A lone cysteine marks this binding site, sitting in a loop just before the proline and tyrosine that begin a helix. It belongs to the target, a bacterial glutaredoxin domain-containing protein, and the binder is a nanobody.

Target: MSNFKNIVLYRMVTPEKVCPYGLKAKALFEQKGWSFEDNHLKTRAETDAFKAKYNLQTTPLIFIDGKQIGGYSDLLEFLGEK

Starting nanobody: EVQLVESGGGLVQPGGSLRLSCAASGFTSRIDMMAWYRQAPGKGRELVAGILSSGYADYADSVKGRFTISRDNAKNTLYLQMNSLRPEDTAVYYCAATLKTDGPYDDPRYYWGQGTLVTVSS

Predicted structure:
Amino acid sequence: MSNFKNIVLYRMVTPEKVCPYGLKAKALFEQKGWSFEDNHLKTRAETDAFKAKYNLQTTPLIFIDGKQIGGYSDLLEFLGEK
Amino acid sequence: EVQLVESGGGLVQPGGSLRLSCAASGFTSRIDMMAWYRQAPGKGRELVAGILSSGYADYADSVKGRFTISRDNAKNTLYLQMNSLRPEDTAVYYCAATLKTDGPYDDPRYYWGQGTLVTVSS
């Protein structure tokens, strides 16, 4: 069991594309057995609006216990898992 | 030249099963994610299932429990086992693949096959 009480994942899942790094983040949380909120950005327009709101260059976006961690590579760094 | 070639489509009765295959060739680097999409007549394309090179698979809710995606990394071949087929599964099924180095992280270049038709009808 992780010590994290609240994990939130935002990832792109659209009719045309699924973000590979978003899926990798989901896979990592499930591999660890950690509960998380899986939020889909369902259109390119919704994804672009989300990125503008959080000043992101890309997705996914991960929050842990209210702290903005960043994307998949930031998550790996945060966990010490290169 | 990058190519994805689907096979295994056909006509099947409701409740039946069908297995799709997709052979990938011409890729110069490791394929990161592979996926099956489908497009019913007059409708938009939709994700059916995706699979990472690790074997981690994720499914659309509408097919969960009925479809199984798998891949053979050595052969760069993708499979879709479709069980308990319904008329609503009638569509052209497309194989898709991405490379780790393609495009922006959340807008990767997708490589697509030409599709294989699955018709579920009595």

All structures here are computed, so every effect on binding is a prediction rather than a measurement. Numbering runs sequentially along each chain, not by an antibody scheme. Each mutant makes substitutions in the working design, the best nanobody so far, and is compared with it.

## Mutant 1

Problem: Binder D58 in CDR2 pairs with target R11 and touches L23 and K26. In CDR3, P104 has no steady contact, while P108 rests on target P20 and bonds to K17 through its backbone. What does D58→E/P104→D/P108→G do?

Solution: Predicted binding is stronger, and this becomes the working design. E58 adds a salt bridge to target K26, despite nearing D38. D104 hydrogen-bonds to target S73 and the Y72 and S73 backbone, and G108 keeps the K17 bond. The added polar contacts plausibly help, though no substitution is tested alone.

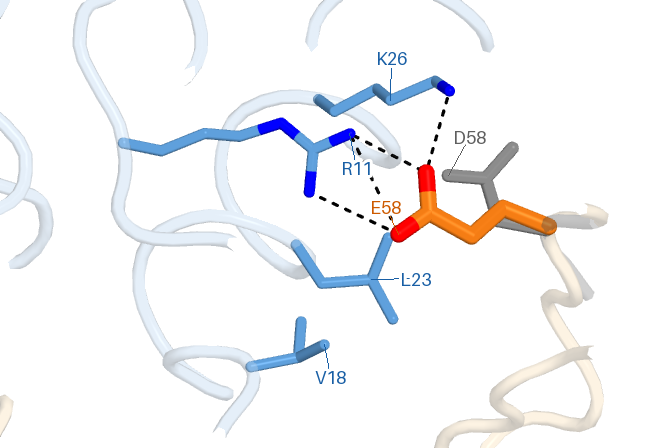
D58→E near target R11, V18, L23 and K26, with the old side chain gray, the new one orange and target residues blue. In every panel, a dashed line is a polar contact in that particular model; some don't hold up in repeat predictions, and the text doesn't count them.

## Mutant 2

Problem: Binder M33 in CDR1 lies against target V18, P20 and L23. In CDR3, Y105 grazes target C19, Y21 and T58, while Y110 touches K17 and bonds to the V18 backbone. How does M33→L/Y105→S/Y110→F fare?

Solution: It is expected to enhance affinity, and all three substitutions are kept. L33 and S105 retain their predecessors' contacts, F110 trades its hydrogen bond for packing against target V18, and binder L52 reaches P20. Better nonpolar fit may explain the joint gain.

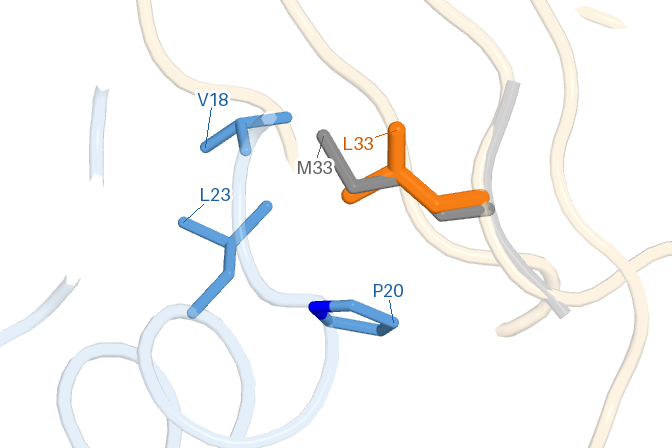
M33→L beside target V18, P20 and L23.

## Mutant 3

Problem: Binder L33 covers target V18, P20 and L23, and D104 bonds to Y72 and S73. D106 in CDR3 pairs with target K51 and hydrogen-bonds to T58 and T59. What follows from L33→V/D104→Y/D106→I?

Solution: Predicted binding is far weaker. V33 reaches only target P20, Y104 loses the backbone bonds, and I106 merely touches K51. Stripping two carboxylates from polar surroundings is a likely cause.

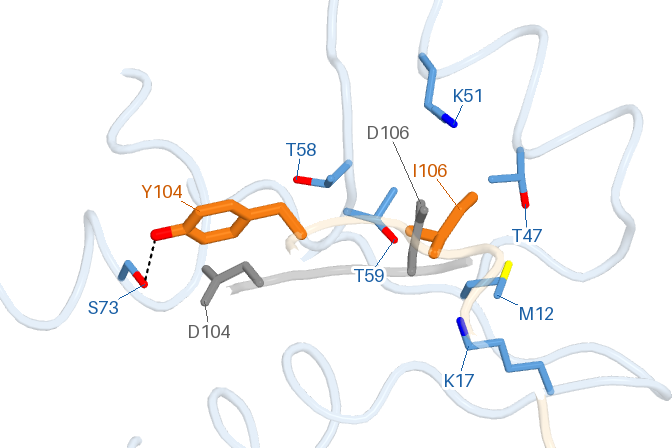
D106→I and D104→Y among target residues including K51, T58, T59 and S73.

## Mutant 4

Problem: Binder G108 makes just a backbone hydrogen bond to target K17. What happens with G108→R?

Solution: This is expected to reduce affinity. R108 keeps the bond and touches target P20, and binder D107 gains salt bridges. However, binder L52 and T98 leave P20, and framework Y37 loses its bond to target V18. A side chain here may displace neighbors from better contacts.

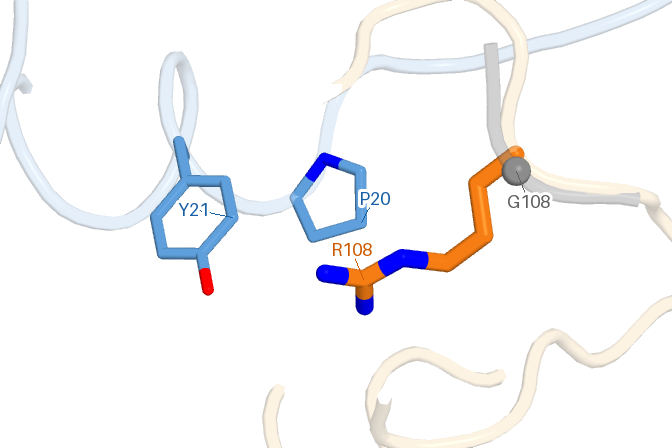
G108→R beside target P20 and Y21.

## Mutant 5

Problem: Binder F110 leans on target K17 and V18. How does F110→Q affect binding?

Solution: Predicted binding is stronger, so Q110 joins the working design. It still touches target K17 and now hydrogen-bonds to the E16 backbone. Nearby, binder D107 gains a salt bridge to K17, while some other hydrogen bonds disappear. An amide probably suits this loop's exposed backbone better than a phenyl ring does.

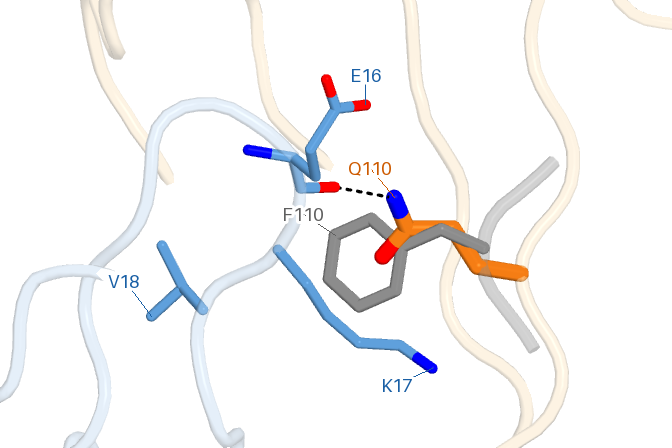
F110→Q beside target E16, K17 and V18.

## Mutant 6

Problem: Binder Y56 in CDR2 lies along target L23, K26 and A27 and bonds to E30. E58 pairs with target R11 and K26, and G108 bonds to K17. What comes of Y56→R/E58→S/G108→K?

Solution: Predicted binding is far weaker, and the nanobody cannot be placed reliably. With no contacts to inspect, one can only suspect the lost ring and salt bridges, along with positive charge added near a lysine-rich surface.

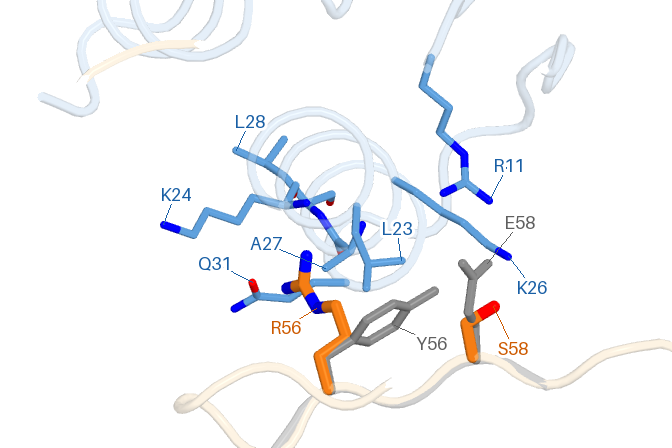
Y56→R and E58→S, laid onto the earlier design's pose, near target R11, L23, K26 and A27.

## Mutant 7

Problem: In CDR3, the G103 backbone bonds to target Y21, D104 bonds to S73, and S105 brushes the cysteine's surroundings. What does G103→S/D104→Q/S105→A do?

Solution: It is expected to reduce affinity greatly. Binder S103 and T101 lose hydrogen bonds to target Y21, Q104 keeps the bond to the S73 backbone but not its side chain, and D107 loses its salt bridges. A105 remains peripheral. The loop's shape may depend on glycine's flexibility, the aspartate, or both.

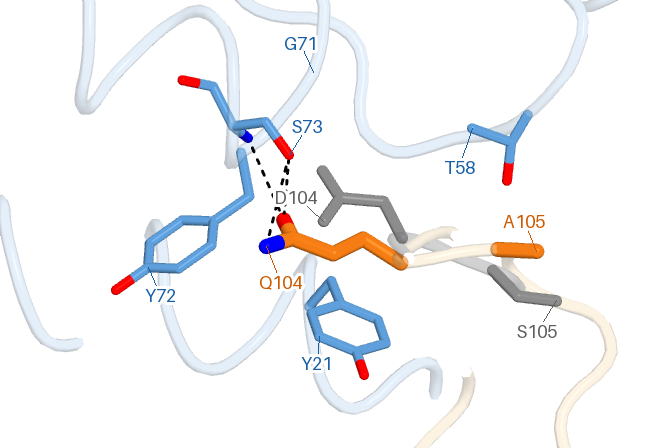
D104→Q and S105→A near target Y21, T58, Y72 and S73.

## Mutant 8

Problem: Binder T98, early in CDR3, sits against target P20. How does T98→F fare?

Solution: Predicted binding is much weaker. The ring meets target K17 instead, while binder L52 loses P20, D106 loses C19 and Y37 loses E16. The space beside the proline seems too small for phenylalanine.

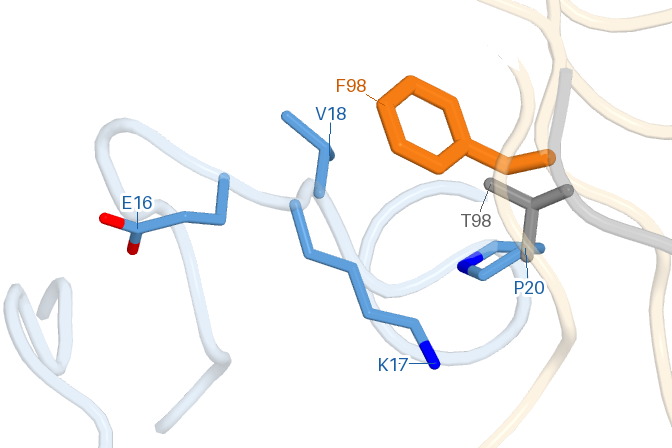
T98→F near target E16, K17, V18 and P20.

## Mutant 9

Problem: Binder D32 in CDR1 touches target P20 and forms a salt bridge with K24. What is the effect of D32→G?

Solution: The substitution is expected to reduce affinity. G32 makes no lasting contact. Binder D104 takes over target K24, while T101 and G103 lose bonds to Y21, suggesting that the replacement salt bridge comes at the cost of rearranging CDR3.

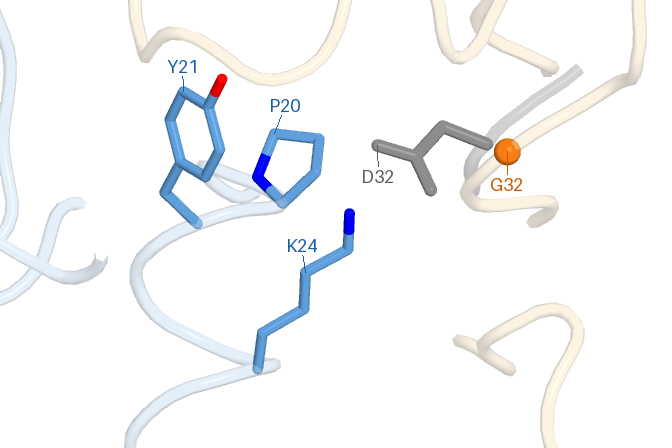
D32→G near target P20, Y21 and K24.

## Mutant 10

Problem: Binder G108 bonds to target K17, R109 has no steady partner, and Q110 bonds to the E16 backbone. What about G108→I/R109→E/Q110→F?

Solution: Predicted binding is far weaker. I108 presses on target P20 and Y21, E109 stays unengaged, and F110 gives up the E16 bond. Binder L52 and T98 leave P20, as they did with R108, so crowding probably contributes.

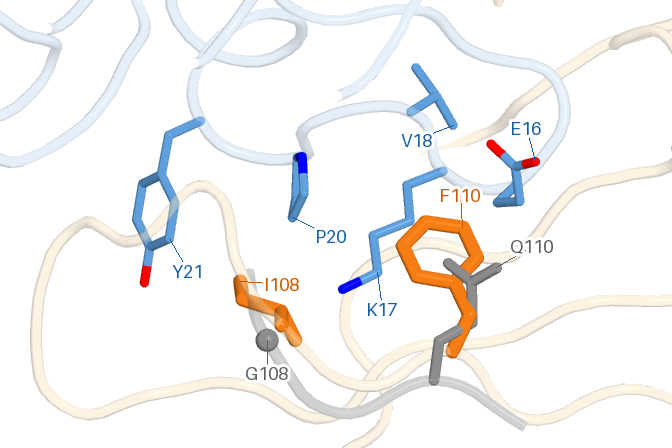
Q110→F and G108→I near target E16, K17, V18, P20 and Y21.

## Mutant 11

Problem: Binder S53 in CDR2 has no regular contact, D104 bonds to target S73, and D107 pairs with K17 and R44. How does S53→D/D104→N/D107→E turn out?

Solution: Together they are expected to reduce affinity sharply. D53 finds no partner, N104 leaves target S73 for a backbone bond to T58, and E107 only skims K17. Even conservative changes may upset contacts that depend on exact charge and reach.

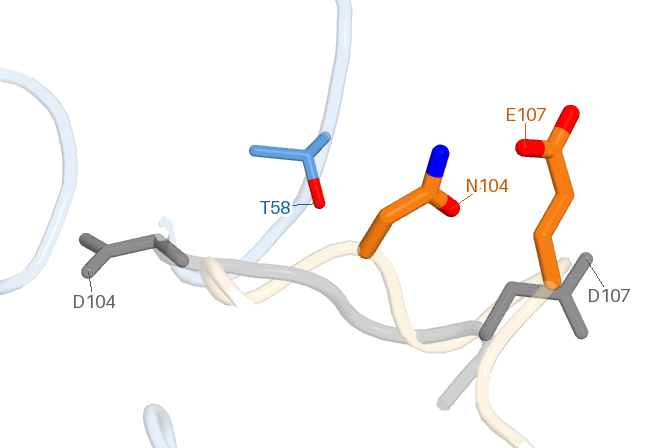
D104→N and D107→E near target T58, with the old binder laid onto the new pose.

## Mutant 12

Problem: Binder L33 touches target V18 and P20, T101 bonds to Y21 through both backbone and hydroxyl, and S105 makes only glancing contacts. What does L33→M/T101→S/S105→Y do?

Solution: Much weaker binding is predicted. M33 adds target L23, but S101 keeps only its backbone bond. Y105 settles on target T58, and binder D106 loses contacts with R44 and K51. Bulk at 105 may disturb that neighboring aspartate, though the other substitutions could share the blame.

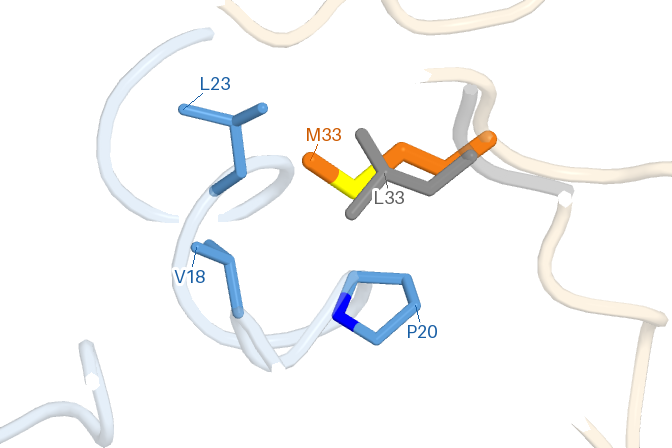
L33→M beside target V18, P20 and L23.

## Mutant 13

Problem: Binder L52 in CDR2 nestles against target P20, L23 and K24, S105 brushes Y21 and T58, and Q110 bonds to E16. What results from L52→A/S105→K/Q110→F?

Solution: Predicted binding is far weaker, with no trustworthy arrangement of the complex. Alanine could leave a nonpolar gap, lysine could crowd CDR3, and phenylalanine reverses an earlier gain, but their shares cannot be separated.

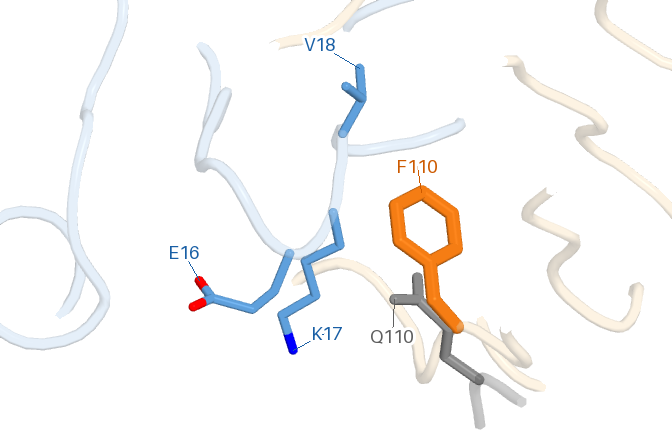
Q110→F with target E16, K17 and V18.

## Mutant 14

Problem: Binder D104 touches target Y21 and hydrogen-bonds to the backbone and side chain of S73. What happens with D104→K?

Solution: This single change is expected to reduce affinity greatly. K104 loses those contacts and only grazes target T58. S73 lies near the start of a helix, where free backbone NH groups typically welcome a carboxylate. Lysine cannot accept their hydrogen bonds, which likely explains the loss.

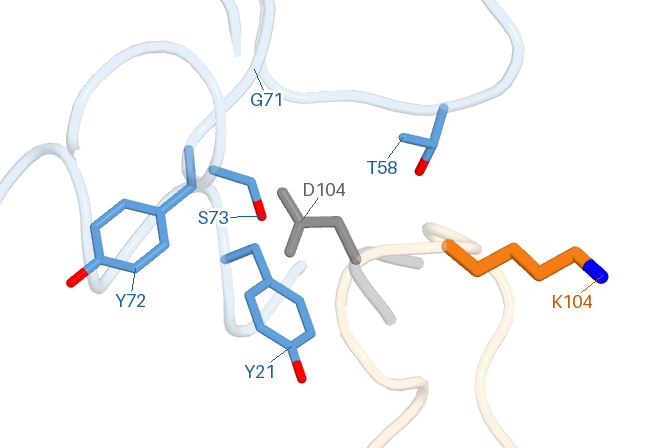
D104→K near target Y21, T58, G71, Y72 and S73.

## Mutant 15

Problem: Binder L33 covers target V18 and P20, Y56 lines the helix from L23 to E30, and E58 pairs with R11 and K26. How does L33→G/Y56→W/E58→V fare?

Solution: Predicted binding is much weaker, and the binding geometry is too uncertain to read. Removing the leucine side chain, the tyrosine hydroxyl and the carboxylate together probably leaves too little to hold this face.

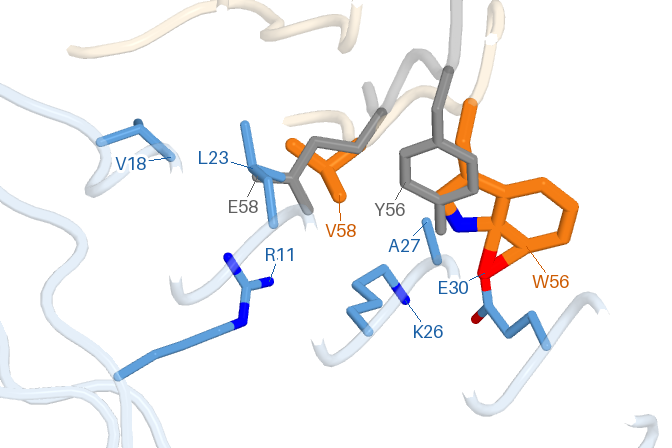
Y56→W and E58→V with target R11, L23, K26, A27 and E30.

## Mutant 16

Problem: Binder L33 rests on target V18 and P20, S105 skims the cysteine's surroundings, and R109 has no steady contact. What follows from L33→M/S105→Y/R109→P?

Solution: The set is expected to reduce affinity greatly. M33 keeps the same partners, while Y105 and P109 make only faint contact. Binder Y37 loses contacts with target P15, E16 and K17, perhaps because tyrosine's bulk or proline's rigidity reshapes CDR3 and shifts the binder.

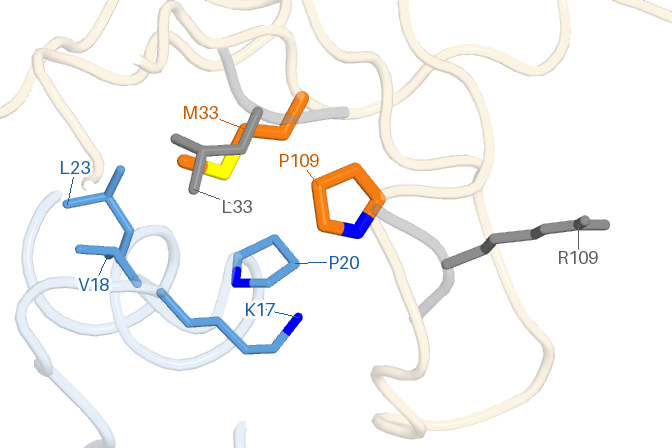
L33→M and R109→P near target K17, V18, P20 and L23.

## Mutant 17

Problem: Binder S105 lightly touches target C19, P20, Y21 and T58. What does S105→R do?

Solution: Predicted binding is far weaker. R105 gains no firm contact, and binder D106 loses its salt bridge and backbone bond to target R44, plus its packing against K51. As with tyrosine here, a large side chain seems to unsettle its neighbors, and positive charge may add to the cost.

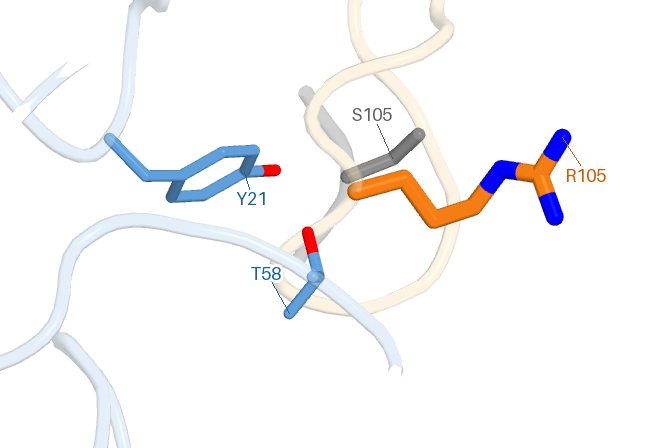
S105→R beside target Y21 and T58.

## What the predictions favor

The best design is mutant 5, carrying M33→L/D58→E/P104→D/Y105→S/P108→G/Y110→Q. Its predicted binding is far stronger than the starting nanobody's, and its interface is modeled with confidence.

Final nanobody: EVQLVESGGGLVQPGGSLRLSCAASGFTSRIDLMAWYRQAPGKGRELVAGILSSGYAEYADSVKGRFTISRDNAKNTLYLQMNSLRPEDTAVYYCAATLKTDGDSDDGRQYWGQGTLVTVSS

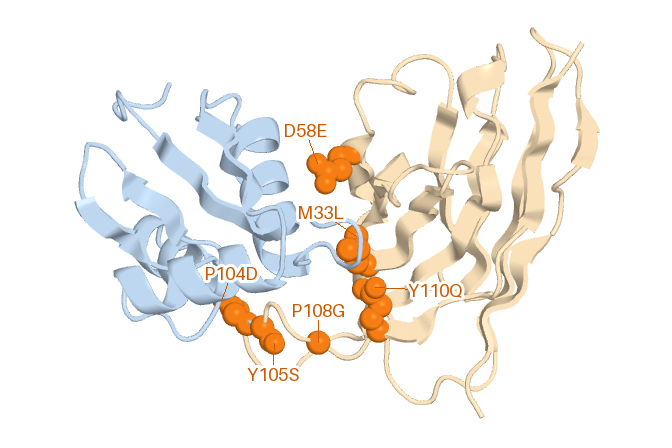
The final complex, with the target pale blue, the binder pale orange and side chains that differ from the start as orange spheres.

The predictions favor acidic binder residues around a compact nonpolar center. D32 pairs with target K24, E58 with R11 and K26, D106 with R44 and K51, and D107 with K17 and R44, while D104 hydrogen-bonds to S73. Of these, only D32 and D104 are tested singly.

In the center, binder L33, L52 and the small T98 surround target P20, and Y56 lays its ring along the helix. Hydrogen bonds complete the fit: binder Y37 and Q110 engage the target backbone from E16 to V18, and T101 and G103 hold Y21.

The models also favor keeping binder positions 98, 105 and 108 small. They argue against removing the interface carboxylates or putting positive side chains at 104, 105 or 108. Against this target, a residue with few contacts may matter because it leaves its neighbors room to make theirs.